# Side-chain replacements in a minibinder against a Helicobacter glycosyltransferase

The surface that this binder covered on a Helicobacter glycosyltransferase spanned helices, strands and loops. It combined aromatic and aliphatic side chains with exposed backbone and several charged groups.

Target sequence: MQLPLISVITVVYNDITHIVETLDSVTAQDYPQIEYIIIDGASNDGTREKIMEYIVSNAVVDSRENTESQSRIYLTATHREKNFTFKFLSEADSGIYDAMNKGIDLATGEWCNFMNCGDRFYSSNTILELFTRFFVMCGGGGSSS

Starting binder, 63 residues: MSEKEELKKLAKKLFENEEEINKVIEENGMIADGFLVELAPVHFKDDPDDDGKPDYGFLIKVN

The predicted pose of the binder on its target:
């Protein structure tokens, strides 16, 4: 069974107190194919730096593109142990929907999910159970007979 | 309009109505604006833990 690539999108602005629990929730998923997109609205409370620190501790940086002023940072990375990628964009935005749109523009997965800062998946197997249950429940590849 | 532009419209619509949708959630997926939408159990920000029933976030099938 080939499980689809899921693009998980987290948007955040100045929320240093919640960002790590959301990052942990997504990174802890046992689902094998995640593209994790994190859109920061140019936070100035430590959120931007915390996200970059988090990515570097879990992943090998593949590319980094910054404007000269550092007003925009775009960083991609591959998790050291999983088929899991990070795409981090930090730049000013005009609100949550603008940030969500930027996430959609970066997404390449067959499915998109919004896991905004402070929210978290119910468990570490939430995504896998959905697609395992969905496949069986819908009878897509596995007839009950 | 491109599929990504339609997806942006749907995402905004779902997010704007998220609380109302959560009140009436069924276990089955739904079709919205030509996209298949599945529901994943989540905890929303600062939710003190549940009343035995999760809240739901959206997964939208793009392709």
């Amino acid at each position: 069974m080939q499980l689809p690539l899921i693009s998980v999108i987290t948007v955040v602005y100045n929320d240093i107190t919640h960002i790590v629990e959301t990052l942990d929730s997504v990174t802890a998923q046992d689902y094998p194919q995640i593209e994790y997109i994190i859109i920061d609205g140019a936070s100035n409370d430590g959120t931007r730096e915390k996200i970059m620190e988090y990515i570097v501790s879990n992943a090998v940086v593949d590319s980094r593109e910054n404007t000269e002023s550092q007003s925009r940072i775009y960083l991609t990375a591959t998790h050291r142990e999983k088929n899991f990628t990070f795409k981090f964009l930090s730049e000013a935005d005009s609100g949550i929907y603008d940030a969500m749109n930027k996430g959609i523009d970066l997404a390449t997965g067959e499915w998109c999910n919004f896991m905004n800062c402070g929210d978290r998946f119910y468990s570490s197997n939430t995504i896998l159970e959905l697609f395992t249950r969905f496949f069986v429940m819908c009878g897509g590849g596995g007839s009950s007979s | 309009m491109s599929e990504k532009e339609e997806l942006k419209k749907l995402a905004k619509k779902l997010f704007e109505n998220e609380e109302e949708i959560n009140k009436v959630i069924e276990e089955n997926g739904m079709i919205a604006d030509g996209f298949l939408v599945e529901l994943a159990p989540v905890h929303f920000k600062d939710d003190p833990d549940d009343d035995g029933k999760p809240d739901y976030g959206f997964l939208i099938k793009v392709n």

The binder's first helix lay against a target helix, while its two strands and their adjoining loops formed hydrogen bonds with the target's backbone. All structures and outcomes here were computed, and none was tested experimentally.

Each trial was compared with the working design, the best one so far, and its replacements were discarded unless described as kept. Residues belong to the binder unless marked as the target's.

## Trial 1: A to I at position 32, N to A at position 63

Computed binding went up. Neither residue at loop position 32 made a lasting target contact. At the C-terminus, N63 had only grazed target E110, whereas A63 rested against it and formed a backbone hydrogen bond. That bond may explain the gain, although the replacements were not tested separately. Both were kept.

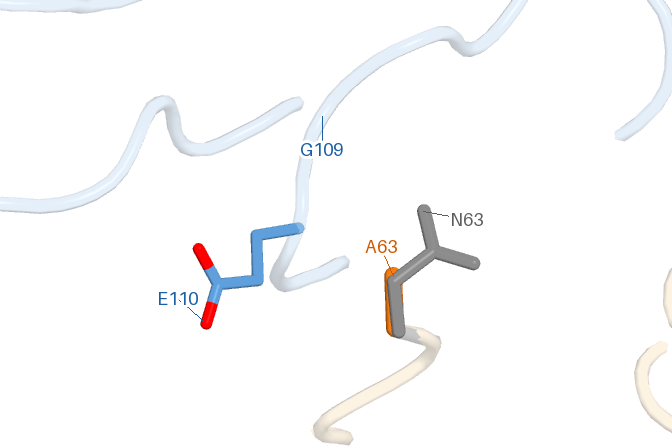
N to A at position 63 near target G109 and E110, with the old side chain gray, the new one orange and target residues blue. Throughout, dashed lines are the polar contacts of just the one model drawn; the description keeps to bonds found in a majority of the models.

## Trial 2: P to L at position 41, A to Y at position 63

Predicted affinity was far lower. In the first strand, P41 had paired with the backbone of target Y122 and touched target Y122 and T126, while A63 had bonded to target E110. The variant could not be placed reliably, leaving its contacts unknown.

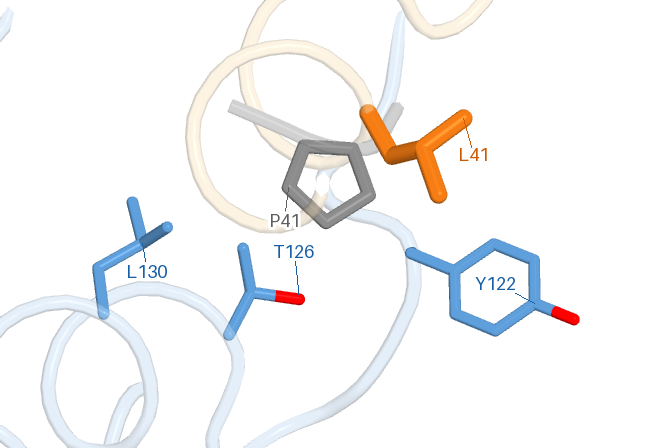
P to L at position 41, overlaid on the earlier pose near target Y122, T126 and L130.

## Trial 3: K to H at position 8, K to D at position 12

This variant was predicted to bind much more weakly. In the first helix, H8 still touched target N101 and I104, but a hydrogen bond replaced the salt bridge to target D105. Position 12 stayed against target Y97. Making this helix face more negative near a target acid may have been costly.

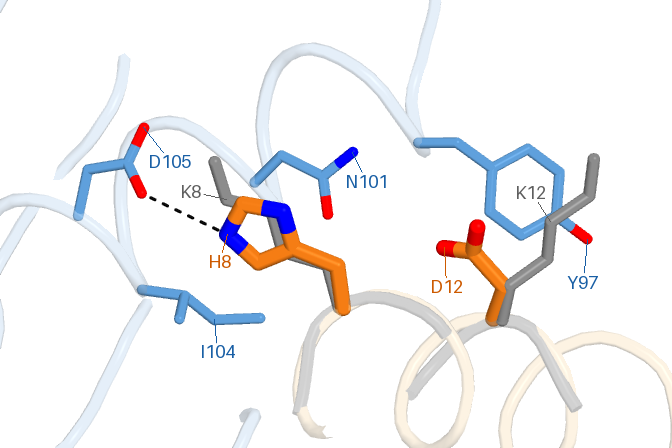
K to H at position 8 and K to D at position 12, with target Y97, N101, I104 and D105.

## Trial 4: K to R at position 4, D to Q at position 46

The pair was expected to reduce affinity. In the helix, R4 retained hydrogen bonds to the backbone of target I104 and A107, but lost lysine's bond to target D105 and its packing against target I104. In the loop, Q46 gave up a faint contact with target H18. Either loss could have contributed.

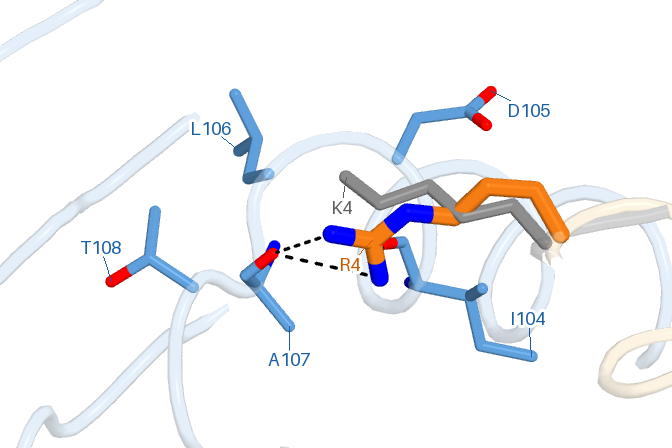
K to R at position 4, with target I104, D105 and A107.

## Trial 5: E to P at position 16

Computed binding went down. E16 had leaned on target Y97, which proline hardly reached. Proline also lacks the amide hydrogen used in helical bonding and restricts the backbone, so it may have distorted this end of the helix.

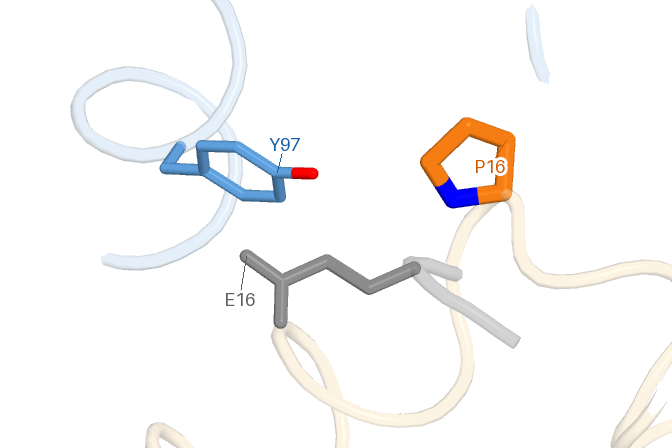
E to P at position 16 near target Y97, with the old binder overlaid on the new pose.

## Trial 6: K to E at position 8, H to L at position 43

These replacements were predicted to destabilize the complex greatly. E8 put a negative charge beside target D105, the former salt-bridge partner of K8, and K4 traded its bonds to the target backbone for a bridge to that acid. In the loop, L43 preserved the backbone bond to target R120 but no longer packed against it. Charge repulsion was a plausible cause, though not an isolated one.

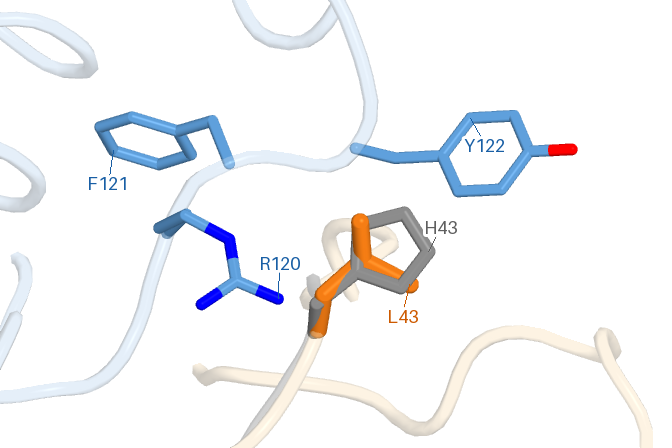
H to L at position 43, with target R120, F121 and Y122.

## Trial 7: A to P at position 63

Predicted affinity fell. Alanine's packing and backbone bond with target E110 both disappeared. Proline cannot donate a backbone hydrogen bond, and the result supported the idea that this terminal pairing was useful.

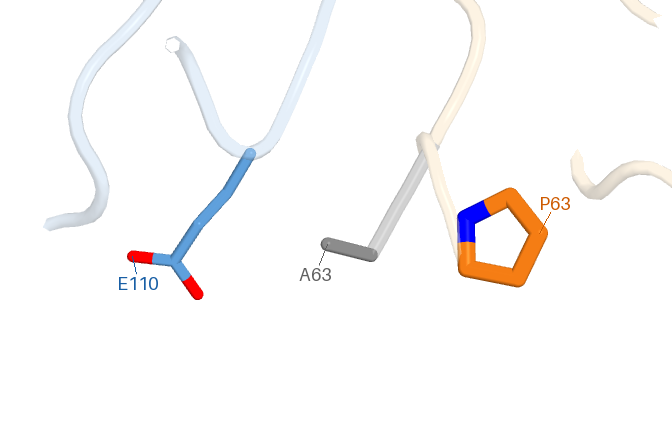
A to P at position 63, with target E110.

## Trial 8: E to G at position 16

Computed binding was essentially unchanged. Glycine lost the contact with target Y97, which therefore seemed dispensable. The earlier penalty for proline more likely came from its backbone constraints than from removing glutamate.

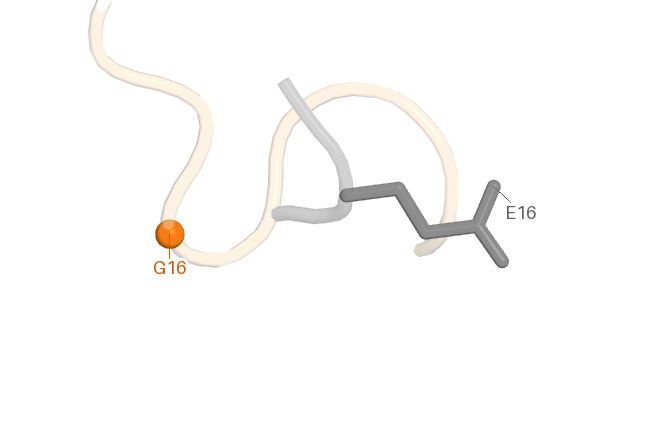
E to G at position 16, with the old binder overlaid on the new pose and no target residue near enough to draw.

## Trial 9: K to M at position 4, K to I at position 45

Weaker binding was predicted. M4 still touched target I104 but lacked lysine's hydrogen bonds. In the loop, I45 spread across target H18, E21, G118, D119 and R120, yet lost the salt bridge to target D15. A hydrocarbon side chain probably suited this polar patch poorly, despite its broader contact.

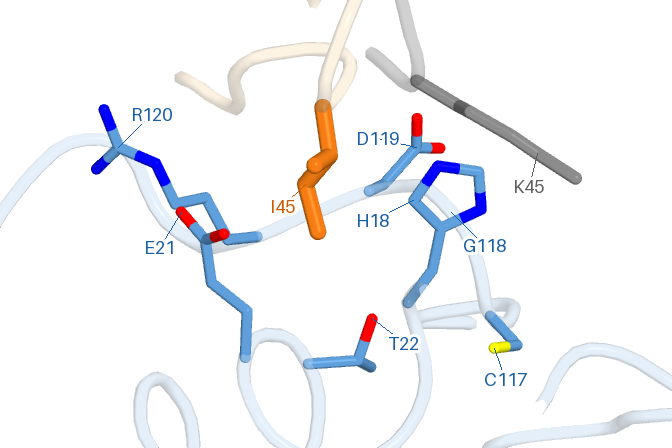
K to I at position 45, with target H18, E21, G118, D119 and R120.

## Trial 10: I to W at position 60, K to V at position 61

Together these lowered predicted affinity. In the second strand, W60 maintained the backbone pairing with target C112 and added packing against target C112 and F114. V61 stayed on target W111 but lost the salt bridge to target E110, and V62 lost contact with target W111. The added packing apparently did not compensate.

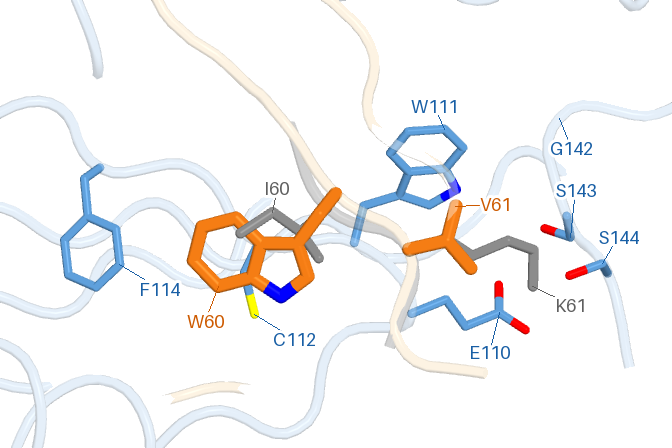
I to W at position 60 and K to V at position 61, with target E110, W111, C112 and F114.

## Trial 11: I to V at position 60

Predicted affinity stayed about level. Both residues bonded to target C112 through the backbone. Both are also beta-branched and favor strands, which may explain why the shorter one served equally well.

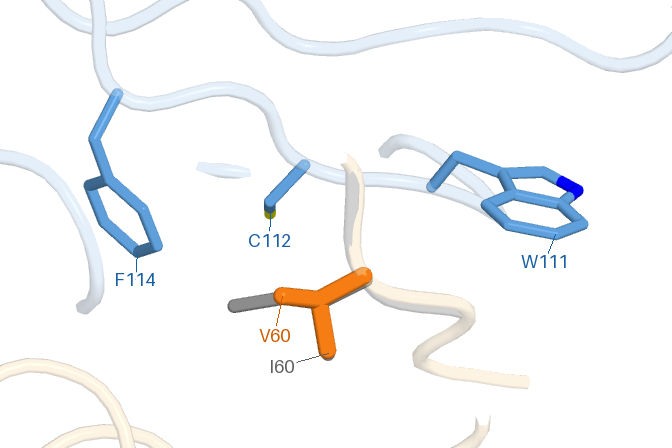
I to V at position 60, with target W111, C112 and F114.

## Trial 12: P to L at position 41, F to N at position 58

Computed binding dropped steeply. P41 had paired with target Y122, and the backbone of F58 with target N113, but the variant had no trustworthy placement. Both trials containing L41 ended this way, suggesting that proline's shape mattered here, although it was never replaced alone.

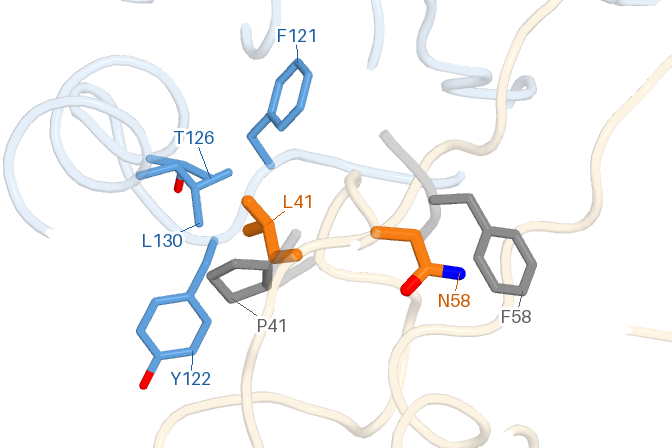
P to L at position 41 and F to N at position 58, overlaid on the earlier pose near target F121, Y122, T126 and L130.

## Trial 13: L to Y at position 7, A to L at position 11

The variant was predicted to bind more weakly. Y7 reached target C112 as well as I104, and L11 reached target I104 as well as F114. Meanwhile, K4 lost its bond to target A107, and V62 its contact with target W111. The larger helix residues may have crowded their neighbors.

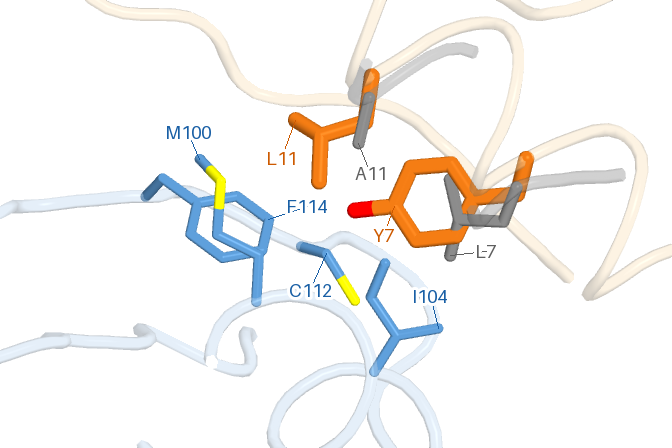
L to Y at position 7 and A to L at position 11, with target M100, I104, C112 and F114.

## Trial 14: A to V at position 40

This replacement was predicted to stabilize the complex. Alanine in the first strand had scarcely reached target L130, whereas valine nestled against target F121 and L130. Its extra methyl groups probably filled spare hydrophobic space while suiting the strand. V40 was kept in the working design.

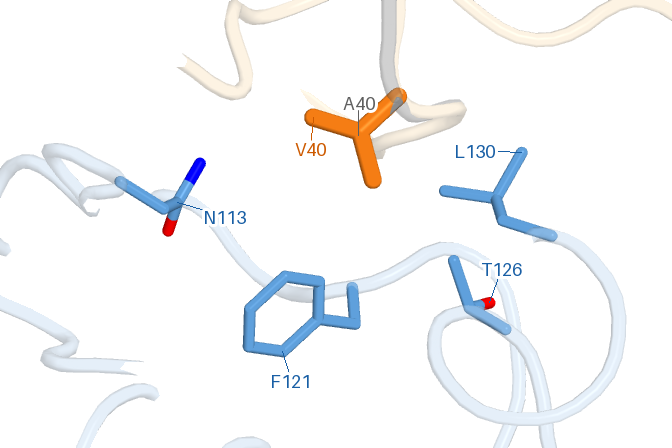
A to V at position 40, with target N113, F121, T126 and L130.

## Trial 15: F to S at position 15, F to L at position 58

Computed binding declined. In the helix, F15 had covered target I96, Y97 and M100, of which serine reached only M100. L58 preserved the backbone bond to target N113, making the lost hydrophobic cover at position 15 the likelier cause.

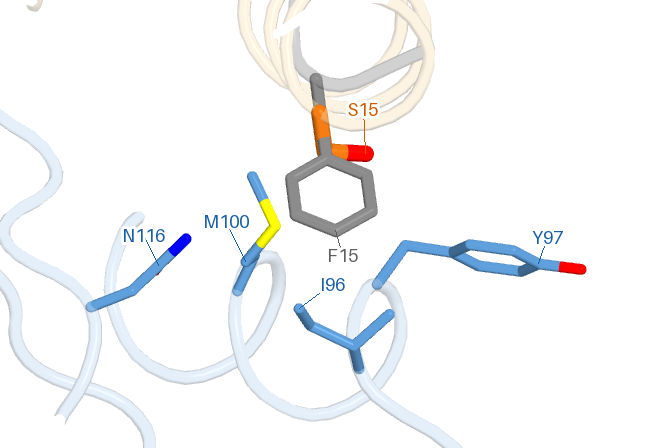
F to S at position 15, with target I96, Y97 and M100.

## Trial 16: L to S at position 59, V to W at position 62

A large loss of affinity was predicted. L59 had lain against target W111 and F131. Serine gained a hydrogen bond to target N113 but lost target F131, while W62 retained its backbone bond to target E110 but lost target W111. V40 also parted from target L130. The new polar contact seemingly could not replace the hydrophobic packing.

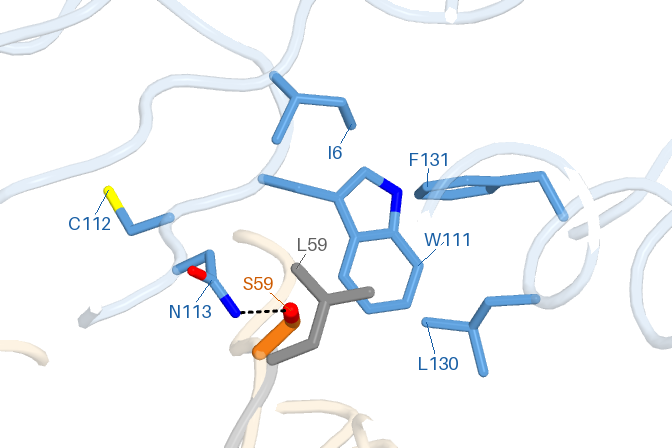
L to S at position 59, with target W111, N113, L130 and F131.

## Trial 17: K to S at position 8

Computed binding barely moved. Serine gave up lysine's packing and its salt bridge to target D105, and formed a hydrogen bond to target N101. The bridge thus appeared replaceable, so its loss alone was unlikely to explain trials 3 and 6.

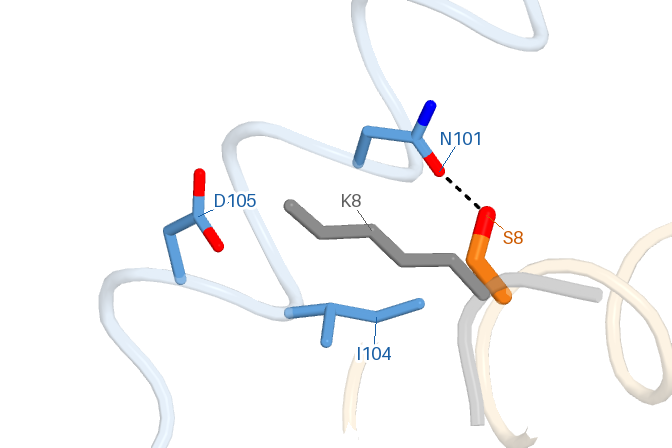
K to S at position 8, with target N101, I104 and D105.

## Trial 18: E to K at position 3, E to R at position 6

Tighter binding was predicted, and both replacements were kept. Neither helix position made steady target contact before or after. Elsewhere, the F44 backbone bonded to target R120 and V62 touched target C112, while K4 lost its bonds to the target backbone. The contacts did not clearly explain the gain, though a longer-range charge effect was possible.

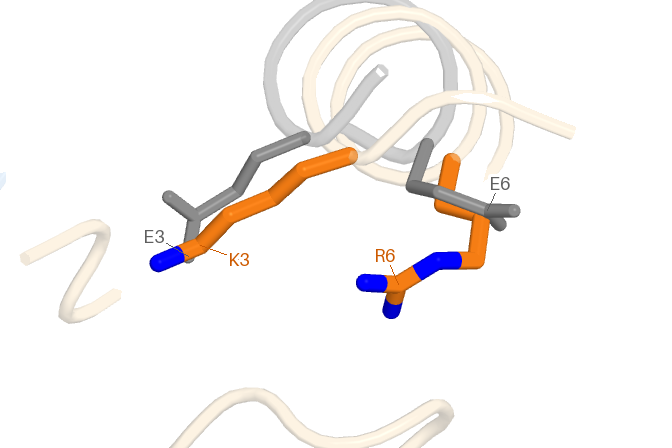
E to K at position 3 and E to R at position 6, with no target residue near enough to draw.

## Trial 19: I to W at position 60, K to Y at position 61

The pair was expected to reduce affinity sharply. W60 again added contact with target F114, and Y61 touched target E110 and W111 without lysine's salt bridge. F15 also lost contact with target M100. As in trial 10, bulk at position 60 could not be separated from lost charge at position 61.

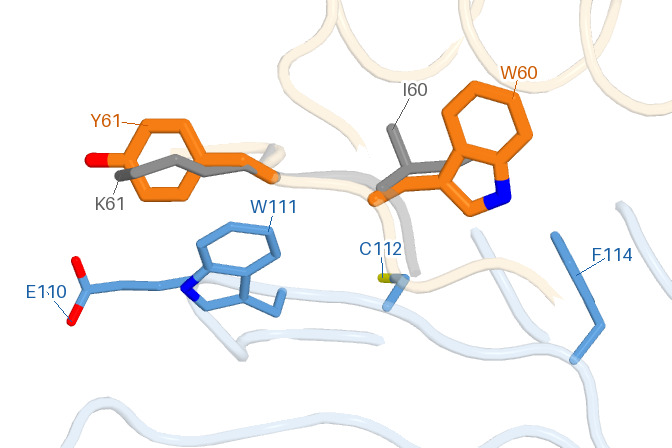
I to W at position 60 and K to Y at position 61, with target E110, W111, C112 and F114.

## The resulting design

The best design came from trial 18, with far higher predicted affinity than the start and a confidently modelled interface. It carried E to K at position 3, E to R at position 6, A to I at position 32, A to V at position 40 and N to A at position 63.

Final sequence: MSKKERLKKLAKKLFENEEEINKVIEENGMIIDGFLVELVPVHFKDDPDDDGKPDYGFLIKVA

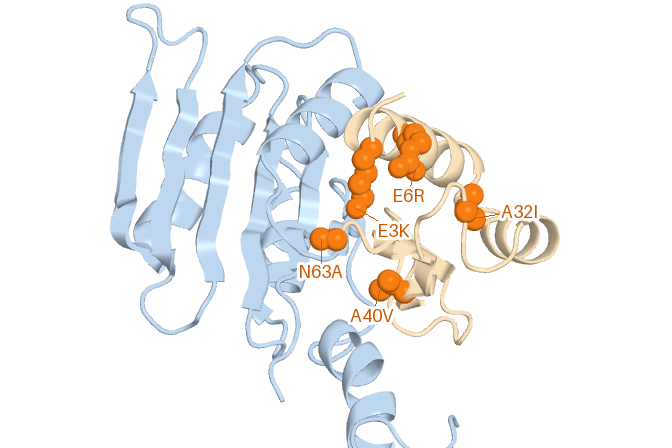
The final complex, with the target pale blue, the binder pale orange and side chains that differ from the start as orange spheres.

## What this target wanted from a binder

The predictions favored well-fitted hydrophobic side chains: F15 on target I96, Y97 and M100, V40 on target F121 and L130, and L59 on target W111 and F131. Of these, only V40 was tested alone. They also favored backbone pairing through P41, H43, I or V at position 60, V62 and A63. Lysines at positions 45 and 61 appeared to suit target D15 and E110, and positive residues at positions 3 and 6 helped as a pair.

The predictions disfavored proline at positions 16 and 63. On the less certain evidence of paired replacements, they also argued against leucine at 41, acids at 8 and 12, serine at 15 and 59, arginine or methionine at 4, and extra bulk at 7, 11, 60 and 62. Added packing was favored where it seemed to fill spare space without displacing existing contacts.